# Shaping a nanobody against a SocA-like Panacea domain

The starting design was a nanobody of 113 residues, modelled against the antitoxin SocA-like Panacea domain-containing protein from Campylobacterales. The target sequence may represent just one domain of that protein. None of these binders was made or tested, so all structures and binding effects are predictions.

Target: MEAMEIAKYFLFLARNREAGNTISNLKIQKMLYYAQGYSLCLFEKPLFSDRIEAWKHGPVVKTIYKQFKKYGLDSISFDELSNFNTDSIANNKEIQELLVFIFNKYGSMSA

Starting nanobody: QVQLQESGGGLVQPGGSLRLSCAASGTDIRNNIMGWYRQAPGKERELVASIIDETFTIYAESVEGRFTISRDNVKNTLYLQMNSLKPEDTAMYYCRDLTSRSWGQGTQVTVSS

A model of the two together, with the target as the first chain:
Amino acid sequence: MEAMEIAKYFLFLARNREAGNTISNLKIQKMLYYAQGYSLCLFEKPLFSDRIEAWKHGPVVKTIYKQFKKYGLDSISFDELSNFNTDSIANNKEIQELLVFIFNKYGSMSA
Amino acid sequence: QVQLQESGGGLVQPGGSLRLSCAASGTDIRNNIMGWYRQAPGKERELVASIIDETFTIYAESVEGRFTISRDNVKNTLYLQMNSLKPEDTAMYYCRDLTSRSWGQGTQVTVSS
Repeated sequence: MEAMEIAKYFLFLARNREAGNTISNLKIQKMLYYAQGYSLCLFEKPLFSDRIEAWKHGPVVKTIYKQFKKYGLDSISFDELSNFNTDSIANNKEIQELLVFIFNKYGSMSA
Repeated sequence: QVQLQESGGGLVQPGGSLRLSCAASGTDIRNNIMGWYRQAPGKERELVASIIDETFTIYAESVEGRFTISRDNVKNTLYLQMNSLKPEDTAMYYCRDLTSRSWGQGTQVTVSS
């Protein structure tokens, strides 16, 4: 699957949290990095095909950075979820549960 | 040196139950990510279940509701309770310590009438 789909699923989880979580480009990149690592370990295959690059401030998926750099350090707008379909992730229970775990474990960490 | 020894496999009828055990030595499994994997003939090895921490487990969709992973930290032993077994569950089952990157030798489970 593509990294943008995973990134939008993390944004979807942030929108649906009762406490009104917000999520930045930097936090999305960290969660993508962890999600890929767990997938390679647990499932012995990559979660997404996009390349993770090593940049000065950490791991970066270039397409995700380009999409969300307009927000700078601020929270990504939930308007990015327009027409986003969760079915491919929701129908894959193993992947869905992993992403929820990543979001819960790393999504509230301060930078 | 980490060693993982599986036991509890065997021949069972459809609908039956088995409990697999994995005795660990050379590592304390309490804080490790532990898992069960299986490989049927001609197929790729797949994750069956994993304990990631005290509150989070993952199950393959094909076994959800039928299999339960657990561990006994005093005995340093990982378990897989397998209920409502089906012929498609026939495989070699492997214990894995994902933290130490160690595999057991496997135990055969055969579900056949």

Residues are numbered sequentially along each chain, not by an antibody convention. All mutations are in the binder.

The nanobody sat on the target through both loops and framework. In CDR2, Ile52 packed on target Leu42 and Phe101, and Phe56 on target Glu97 and Phe101. In CDR3, Leu98 lay against target Cys41 and Leu42, while Arg96 hydrogen-bonded to that cysteine's backbone. From the framework, Tyr37 hydrogen-bonded to the backbone of target Leu42 and Leu47 rested on target Phe43. Binder Arg45 and Glu64 formed salt bridges with target Glu44 and Lys93, respectively.

## The loop edges

The first trial, Asp28Ser/Asn31Phe/Asp53Thr/Ser100Leu, left predicted affinity about level and was not kept. The binder nevertheless moved. Previously unengaged, position 31 made a backbone hydrogen bond to target Lys105, and Thr53 grazed target Glu97 where Asp53 had grazed target Phe101. Positions 28 and 100 stayed out of contact. Binder Asn32 and Ile33 gained contacts as Tyr37, Arg45 and Leu47 lost theirs, apparently an even trade.

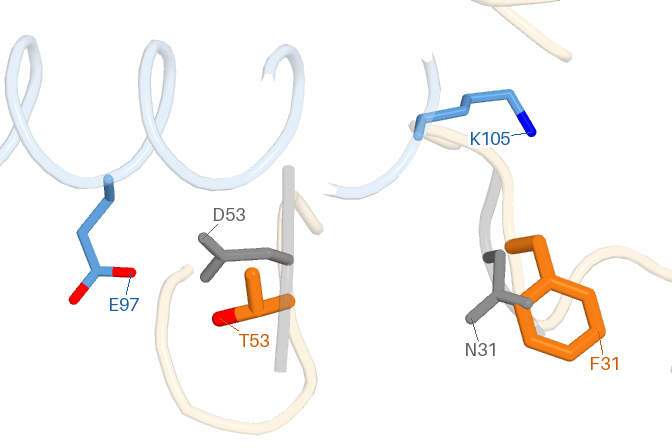
Asn31Phe and Asp53Thr near target Glu97 and Lys105, with the old binder laid onto the new pose; old side chains are gray, new ones orange and target residues blue. Only one of the repeated predictions is pictured each time, with dashes for its possible hydrogen bonds; the description keeps to bonds found in a majority of the models.

Asn31Glu/Thr99Ser was favored by the calculation and became the best design so far. Neither position held a steady contact with the target before or after, so the contacts do not explain the gain.

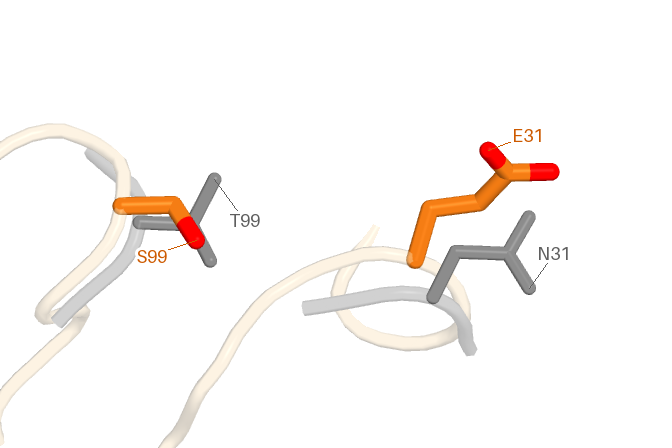
Asn31Glu and Thr99Ser, with no target residue close enough to be drawn.

## The surface around target Cys41, Leu42 and Phe43

With Ile58Leu, computed binding went up again, and the mutation was carried forward. Isoleucine had packed on target Glu94; leucine kept that contact and also reached target Phe43, while binder Asp53 settled against target Phe101. Leucine is the same size as isoleucine but branches farther from the backbone, which probably placed its methyl groups better against the aromatic ring.

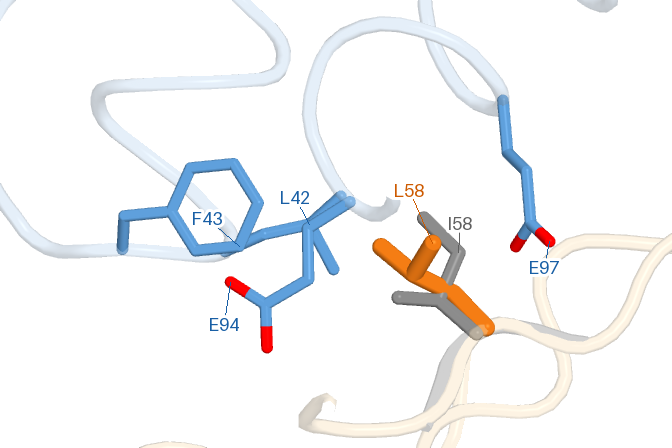
Ile58Leu beside target Leu42, Phe43, Glu94 and Glu97.

Predicted affinity fell sharply with Ile33Leu/Leu98Trp. Position 33 went from brushing target Tyr38 and Leu42 to packing on target Cys41 and Leu42. Trp98 hydrogen-bonded to that cysteine's backbone but gave up the packing on target Leu42. Binder Arg96 exchanged its backbone hydrogen bond for a salt bridge with target Glu44, and binder Leu58 left target Glu94. The bulky indole may have displaced useful contacts, though it was not tried alone.

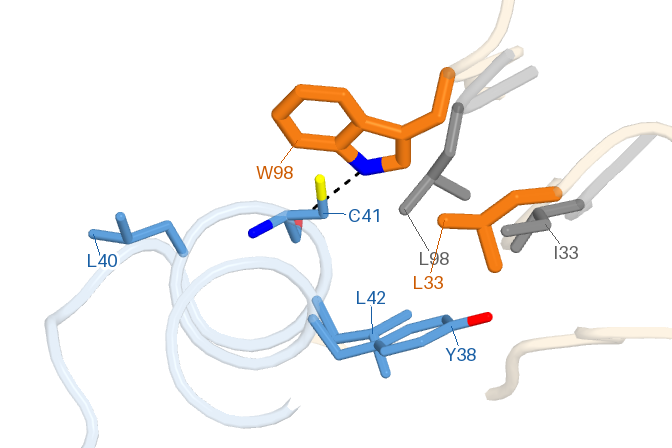
Leu98Trp and Ile33Leu with target Tyr38, Leu40, Cys41 and Leu42.

Leu58Ile/Ser100Leu was strongly disfavored by the calculation, which found no reliable placement for the binder. It removed the leucine that had reached target Phe43 and added a hydrophobic group at a position without steady contacts. Earlier designs had docked with Ile58, so the reversal alone seems an incomplete explanation.

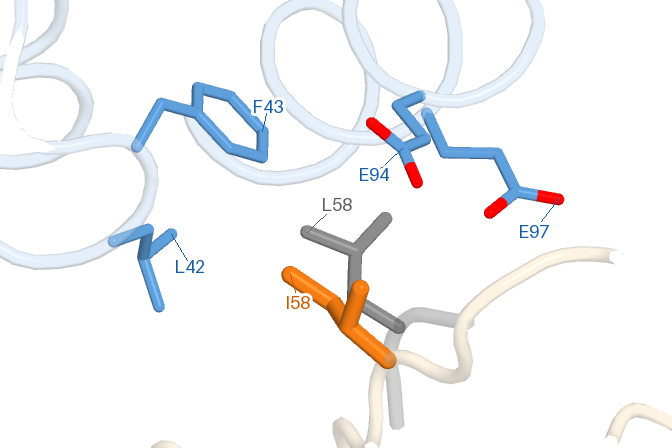
Leu58Ile near target Leu42, Phe43, Glu94 and Glu97.

Leu58Phe/Arg96Ser was also predicted to weaken binding greatly, and its pose was uncertain. A rigid ring replaced the leucine against target Phe43 and Glu94, and serine was probably too short to make the arginine's hydrogen bond to the target Cys41 backbone. Either could have been responsible.

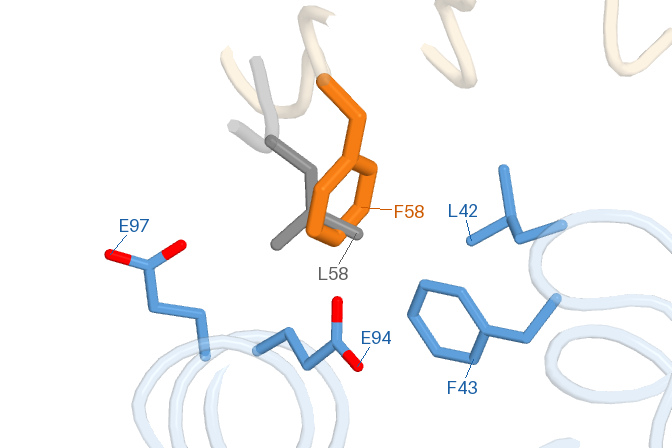
Leu58Phe near target Leu42, Phe43, Glu94 and Glu97.

For Ser50Leu/Leu98Trp, computed binding dropped steeply, with no dependable pose. Ser50 had only skimmed target Leu42, and binder Leu98 had packed on that residue and target Cys41. Enlarging both may have crowded the same patch.

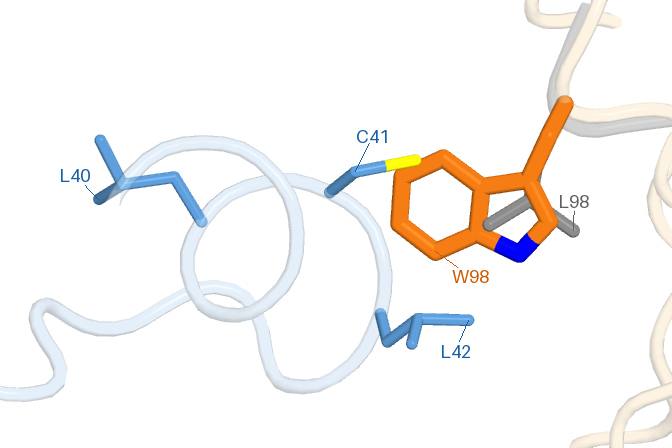
Leu98Trp by target Leu40, Cys41 and Leu42, with the variant laid onto the earlier design's pose.

## The middle of CDR2 and the CDR3 loop

Ser50His/Asp53Glu lowered predicted affinity by a wide margin and left the binder without a convincing position. In the best design so far, Asp53 packed on target Phe101 and formed a salt bridge with target Lys105. Glutamate preserved the charge but lengthened its reach, while histidine added bulk beside target Leu42; their effects could not be separated.

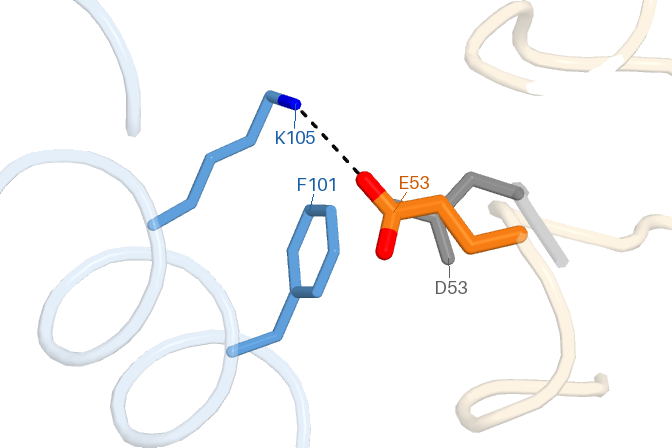
Asp53Glu near target Phe101 and Lys105.

The calculation heavily disfavored Ser50Asn/Asp53Glu/Tyr59Trp/Arg96Val, again without settling on a pose. Besides lengthening positions 50 and 53, this trial enlarged a residue that had lightly touched target Glu94. Valine also lacked a side-chain donor to replace the hydrogen bond from binder Arg96.

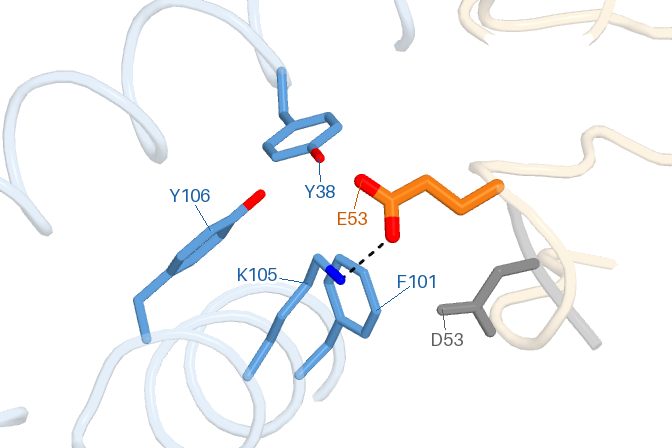
Asp53Glu with target Tyr38, Phe101, Lys105 and Tyr106.

Asp28Thr/Leu98Phe/Ser99Asp/Arg101Gly made little difference to computed binding and was not retained. Phe98 packed on target Cys41 and Leu42 as leucine had, and the other mutated positions had no lasting contact before or after. This patch apparently accepted a moderately larger hydrophobic side chain.

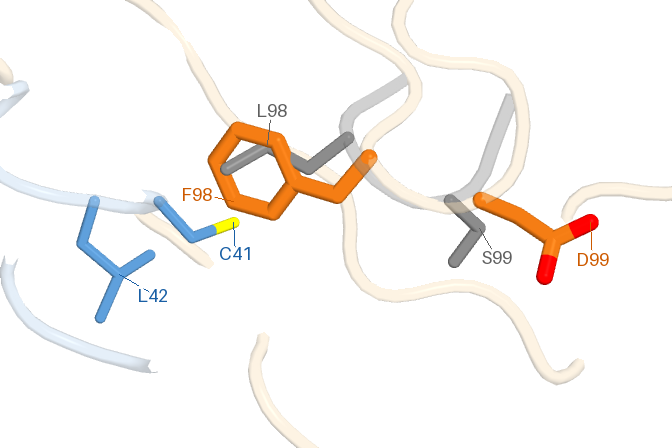
Leu98Phe and Ser99Asp near target Cys41 and Leu42.

Predicted affinity fell far with Ser50Asn/Arg96Glu, and no trustworthy pose emerged. Asparagine added bulk beside target Leu42. Glutamate could not donate the arginine's hydrogen bond to the target Cys41 backbone and may have been repelled by target Glu44.

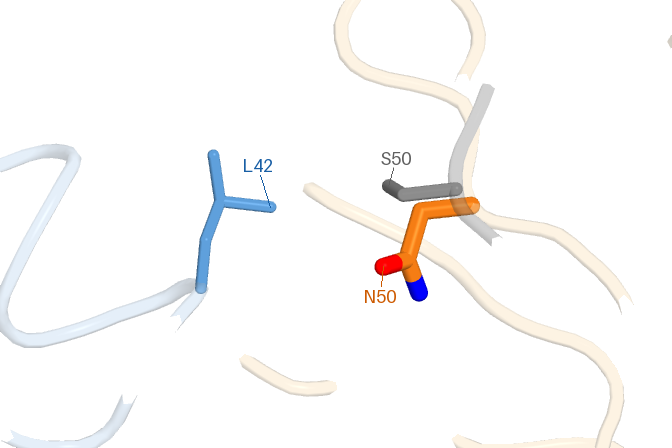
Ser50Asn beside target Leu42.

## The surface around target Glu97 and Phe101

Ile33Tyr/Phe56Trp was predicted to weaken binding severely, leaving the placement unresolved. Ile33 had only brushed target Tyr38 and Leu42, whereas Phe56 had packed on target Glu97, Leu98 and Phe101. The larger side chains may not have fitted together.

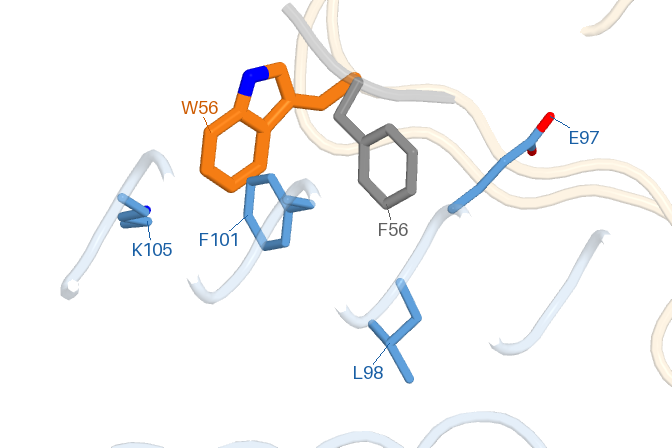
Phe56Trp near target Glu97, Leu98, Phe101 and Lys105, with the variant laid onto the earlier design's pose.

With Asp53Thr alone, computed binding went down. The salt bridge to target Lys105 and the packing on target Phe101 disappeared, and threonine found no steady partner. The binder shifted much as in the first trial: Glu31 and Asn32 hydrogen-bonded to target Lys105 and Ile33 met target Tyr38, but binder Tyr37, Arg45 and Leu47 lost their contacts. The gains apparently did not cover the losses.

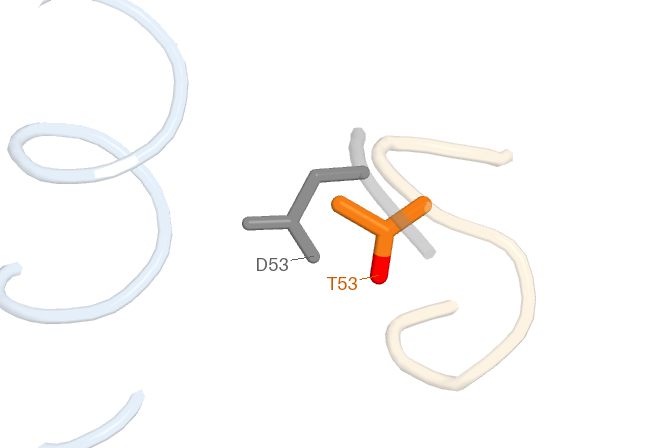
Asp53Thr, with the old binder laid onto the new pose and no target residue close enough to be drawn.

Phe56Tyr alone brought a large fall in predicted affinity and gave no credible pose. The only addition was a hydroxyl on the ring that had packed on target Glu97, Leu98 and Phe101. In that arrangement, the polar group may have lacked room or a hydrogen-bond partner.

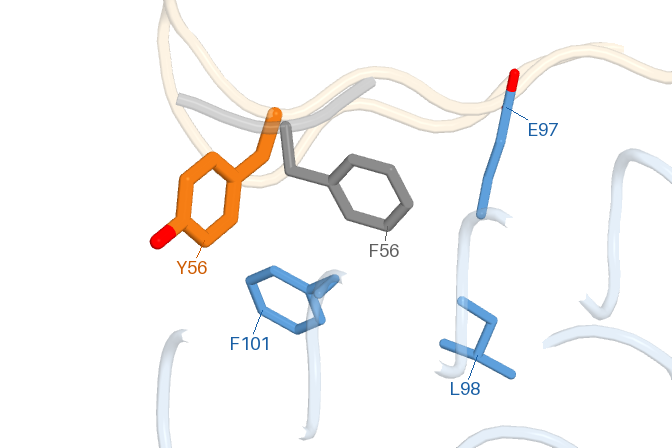
Phe56Tyr near target Glu97, Leu98 and Phe101, with the variant laid onto the earlier design's pose.

Ile33Leu/Asp53Thr/Phe56Tyr/Thr57Ser was predicted to strengthen binding greatly and became the best design so far. The pose shifted, and Leu33 packed on target Tyr38, Leu42 and Phe101, where isoleucine had made only glancing contact. Thr53 gave up the salt bridge but hydrogen-bonded to target Glu97 and packed on it and target Phe101. Tyr56 moved onto target Lys93, Glu94 and Glu97, a more polar surface that plausibly suited its hydroxyl. Position 57 remained unengaged.

Binder Glu31 and Asn32 hydrogen-bonded to target Lys105, and binder Tyr37 switched to the backbone of target Cys41. The framework's contacts with target Phe43 and Glu44 were lost. Asp53Thr and Phe56Tyr had each been disfavored alone, so their value depended on the combination, and no single mutation can take the credit.

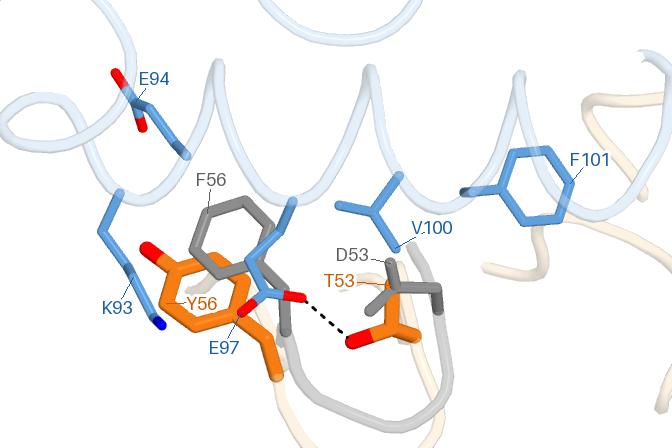
Phe56Tyr and Asp53Thr with target Lys93, Glu94, Glu97, Val100 and Phe101, with the old binder laid onto the new pose.

Computed binding went down steeply with Glu31Phe/Leu33Val/Tyr56Phe/Ser99Thr. Position 31 lost its backbone hydrogen bond to target Lys105, the shorter Val33 lost the leucine's packing, and Thr99 lacked the hydrogen bond Ser99 now made to target Tyr38. Phe56 returned to target Glu97 and Phe101 as the original contacts of binder Tyr37 and Leu47 reappeared. Together, the replaced residues had probably held the shifted pose.

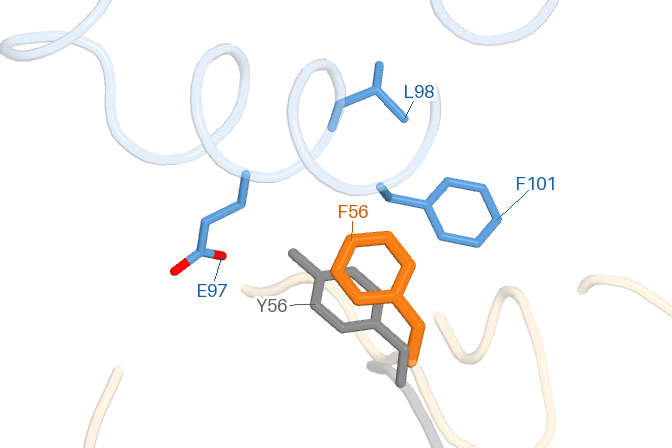
Tyr56Phe near target Glu97, Leu98 and Phe101, with the old binder laid onto the new pose.

Ser50Tyr/Ile52Leu/Tyr56Trp/Arg101Glu was strongly disfavored, with no clear pose predicted. It enlarged position 50 beside target Leu42 and position 56 beside target Lys93, Glu94 and Glu97. It also reshaped the side chain packed on target Glu97 and Leu98 and reversed a charge near target Gly37. Crowding was one possible cause.

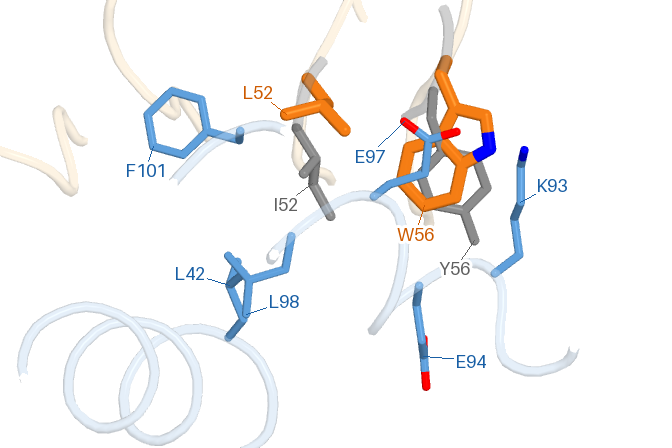
Tyr56Trp and Ile52Leu near target Leu42, Lys93, Glu94, Glu97, Leu98 and Phe101, with the variant laid onto the earlier design's pose.

## What the target asks of a binder

The best design overall carried Asn31Glu/Ile33Leu/Asp53Thr/Phe56Tyr/Thr57Ser/Ile58Leu/Thr99Ser. Its predicted binding was far stronger than that of the start, although the interface was modelled with only moderate confidence.

Final nanobody: QVQLQESGGGLVQPGGSLRLSCAASGTDIRENLMGWYRQAPGKERELVASIITETYSLYAESVEGRFTISRDNVKNTLYLQMNSLKPEDTAMYYCRDLSSRSWGQGTQVTVSS

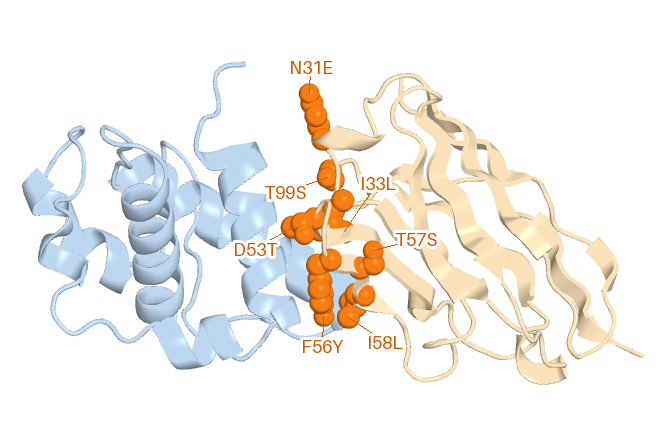
The whole final complex, with the target pale blue, the binder pale orange and side chains that differ from the start as orange spheres.

The predictions favor medium-sized hydrophobic side chains on this helical surface. Binder Leu33, Leu47 and Leu98 gathered around target Leu42, with Leu33 also reaching target Tyr38 and Phe101. Binder Ile52 covered target Glu97 and Leu98, and binder Leu58 met target Phe43.

Around this core, they favor polar groups with partners: binder Asn32 and the position 31 backbone for target Lys105, Ser99 for target Tyr38, and Tyr37 for the target Cys41 backbone. Near target Glu97, they favor binder Thr53 and Tyr56 as part of a set with Leu33 and Ser57, rather than singly.

They argue against enlarging binder Ser50, placing tryptophan at binder positions 56 or 98, and replacing binder Arg96 in the original pose, although each of these was tried only alongside other mutations.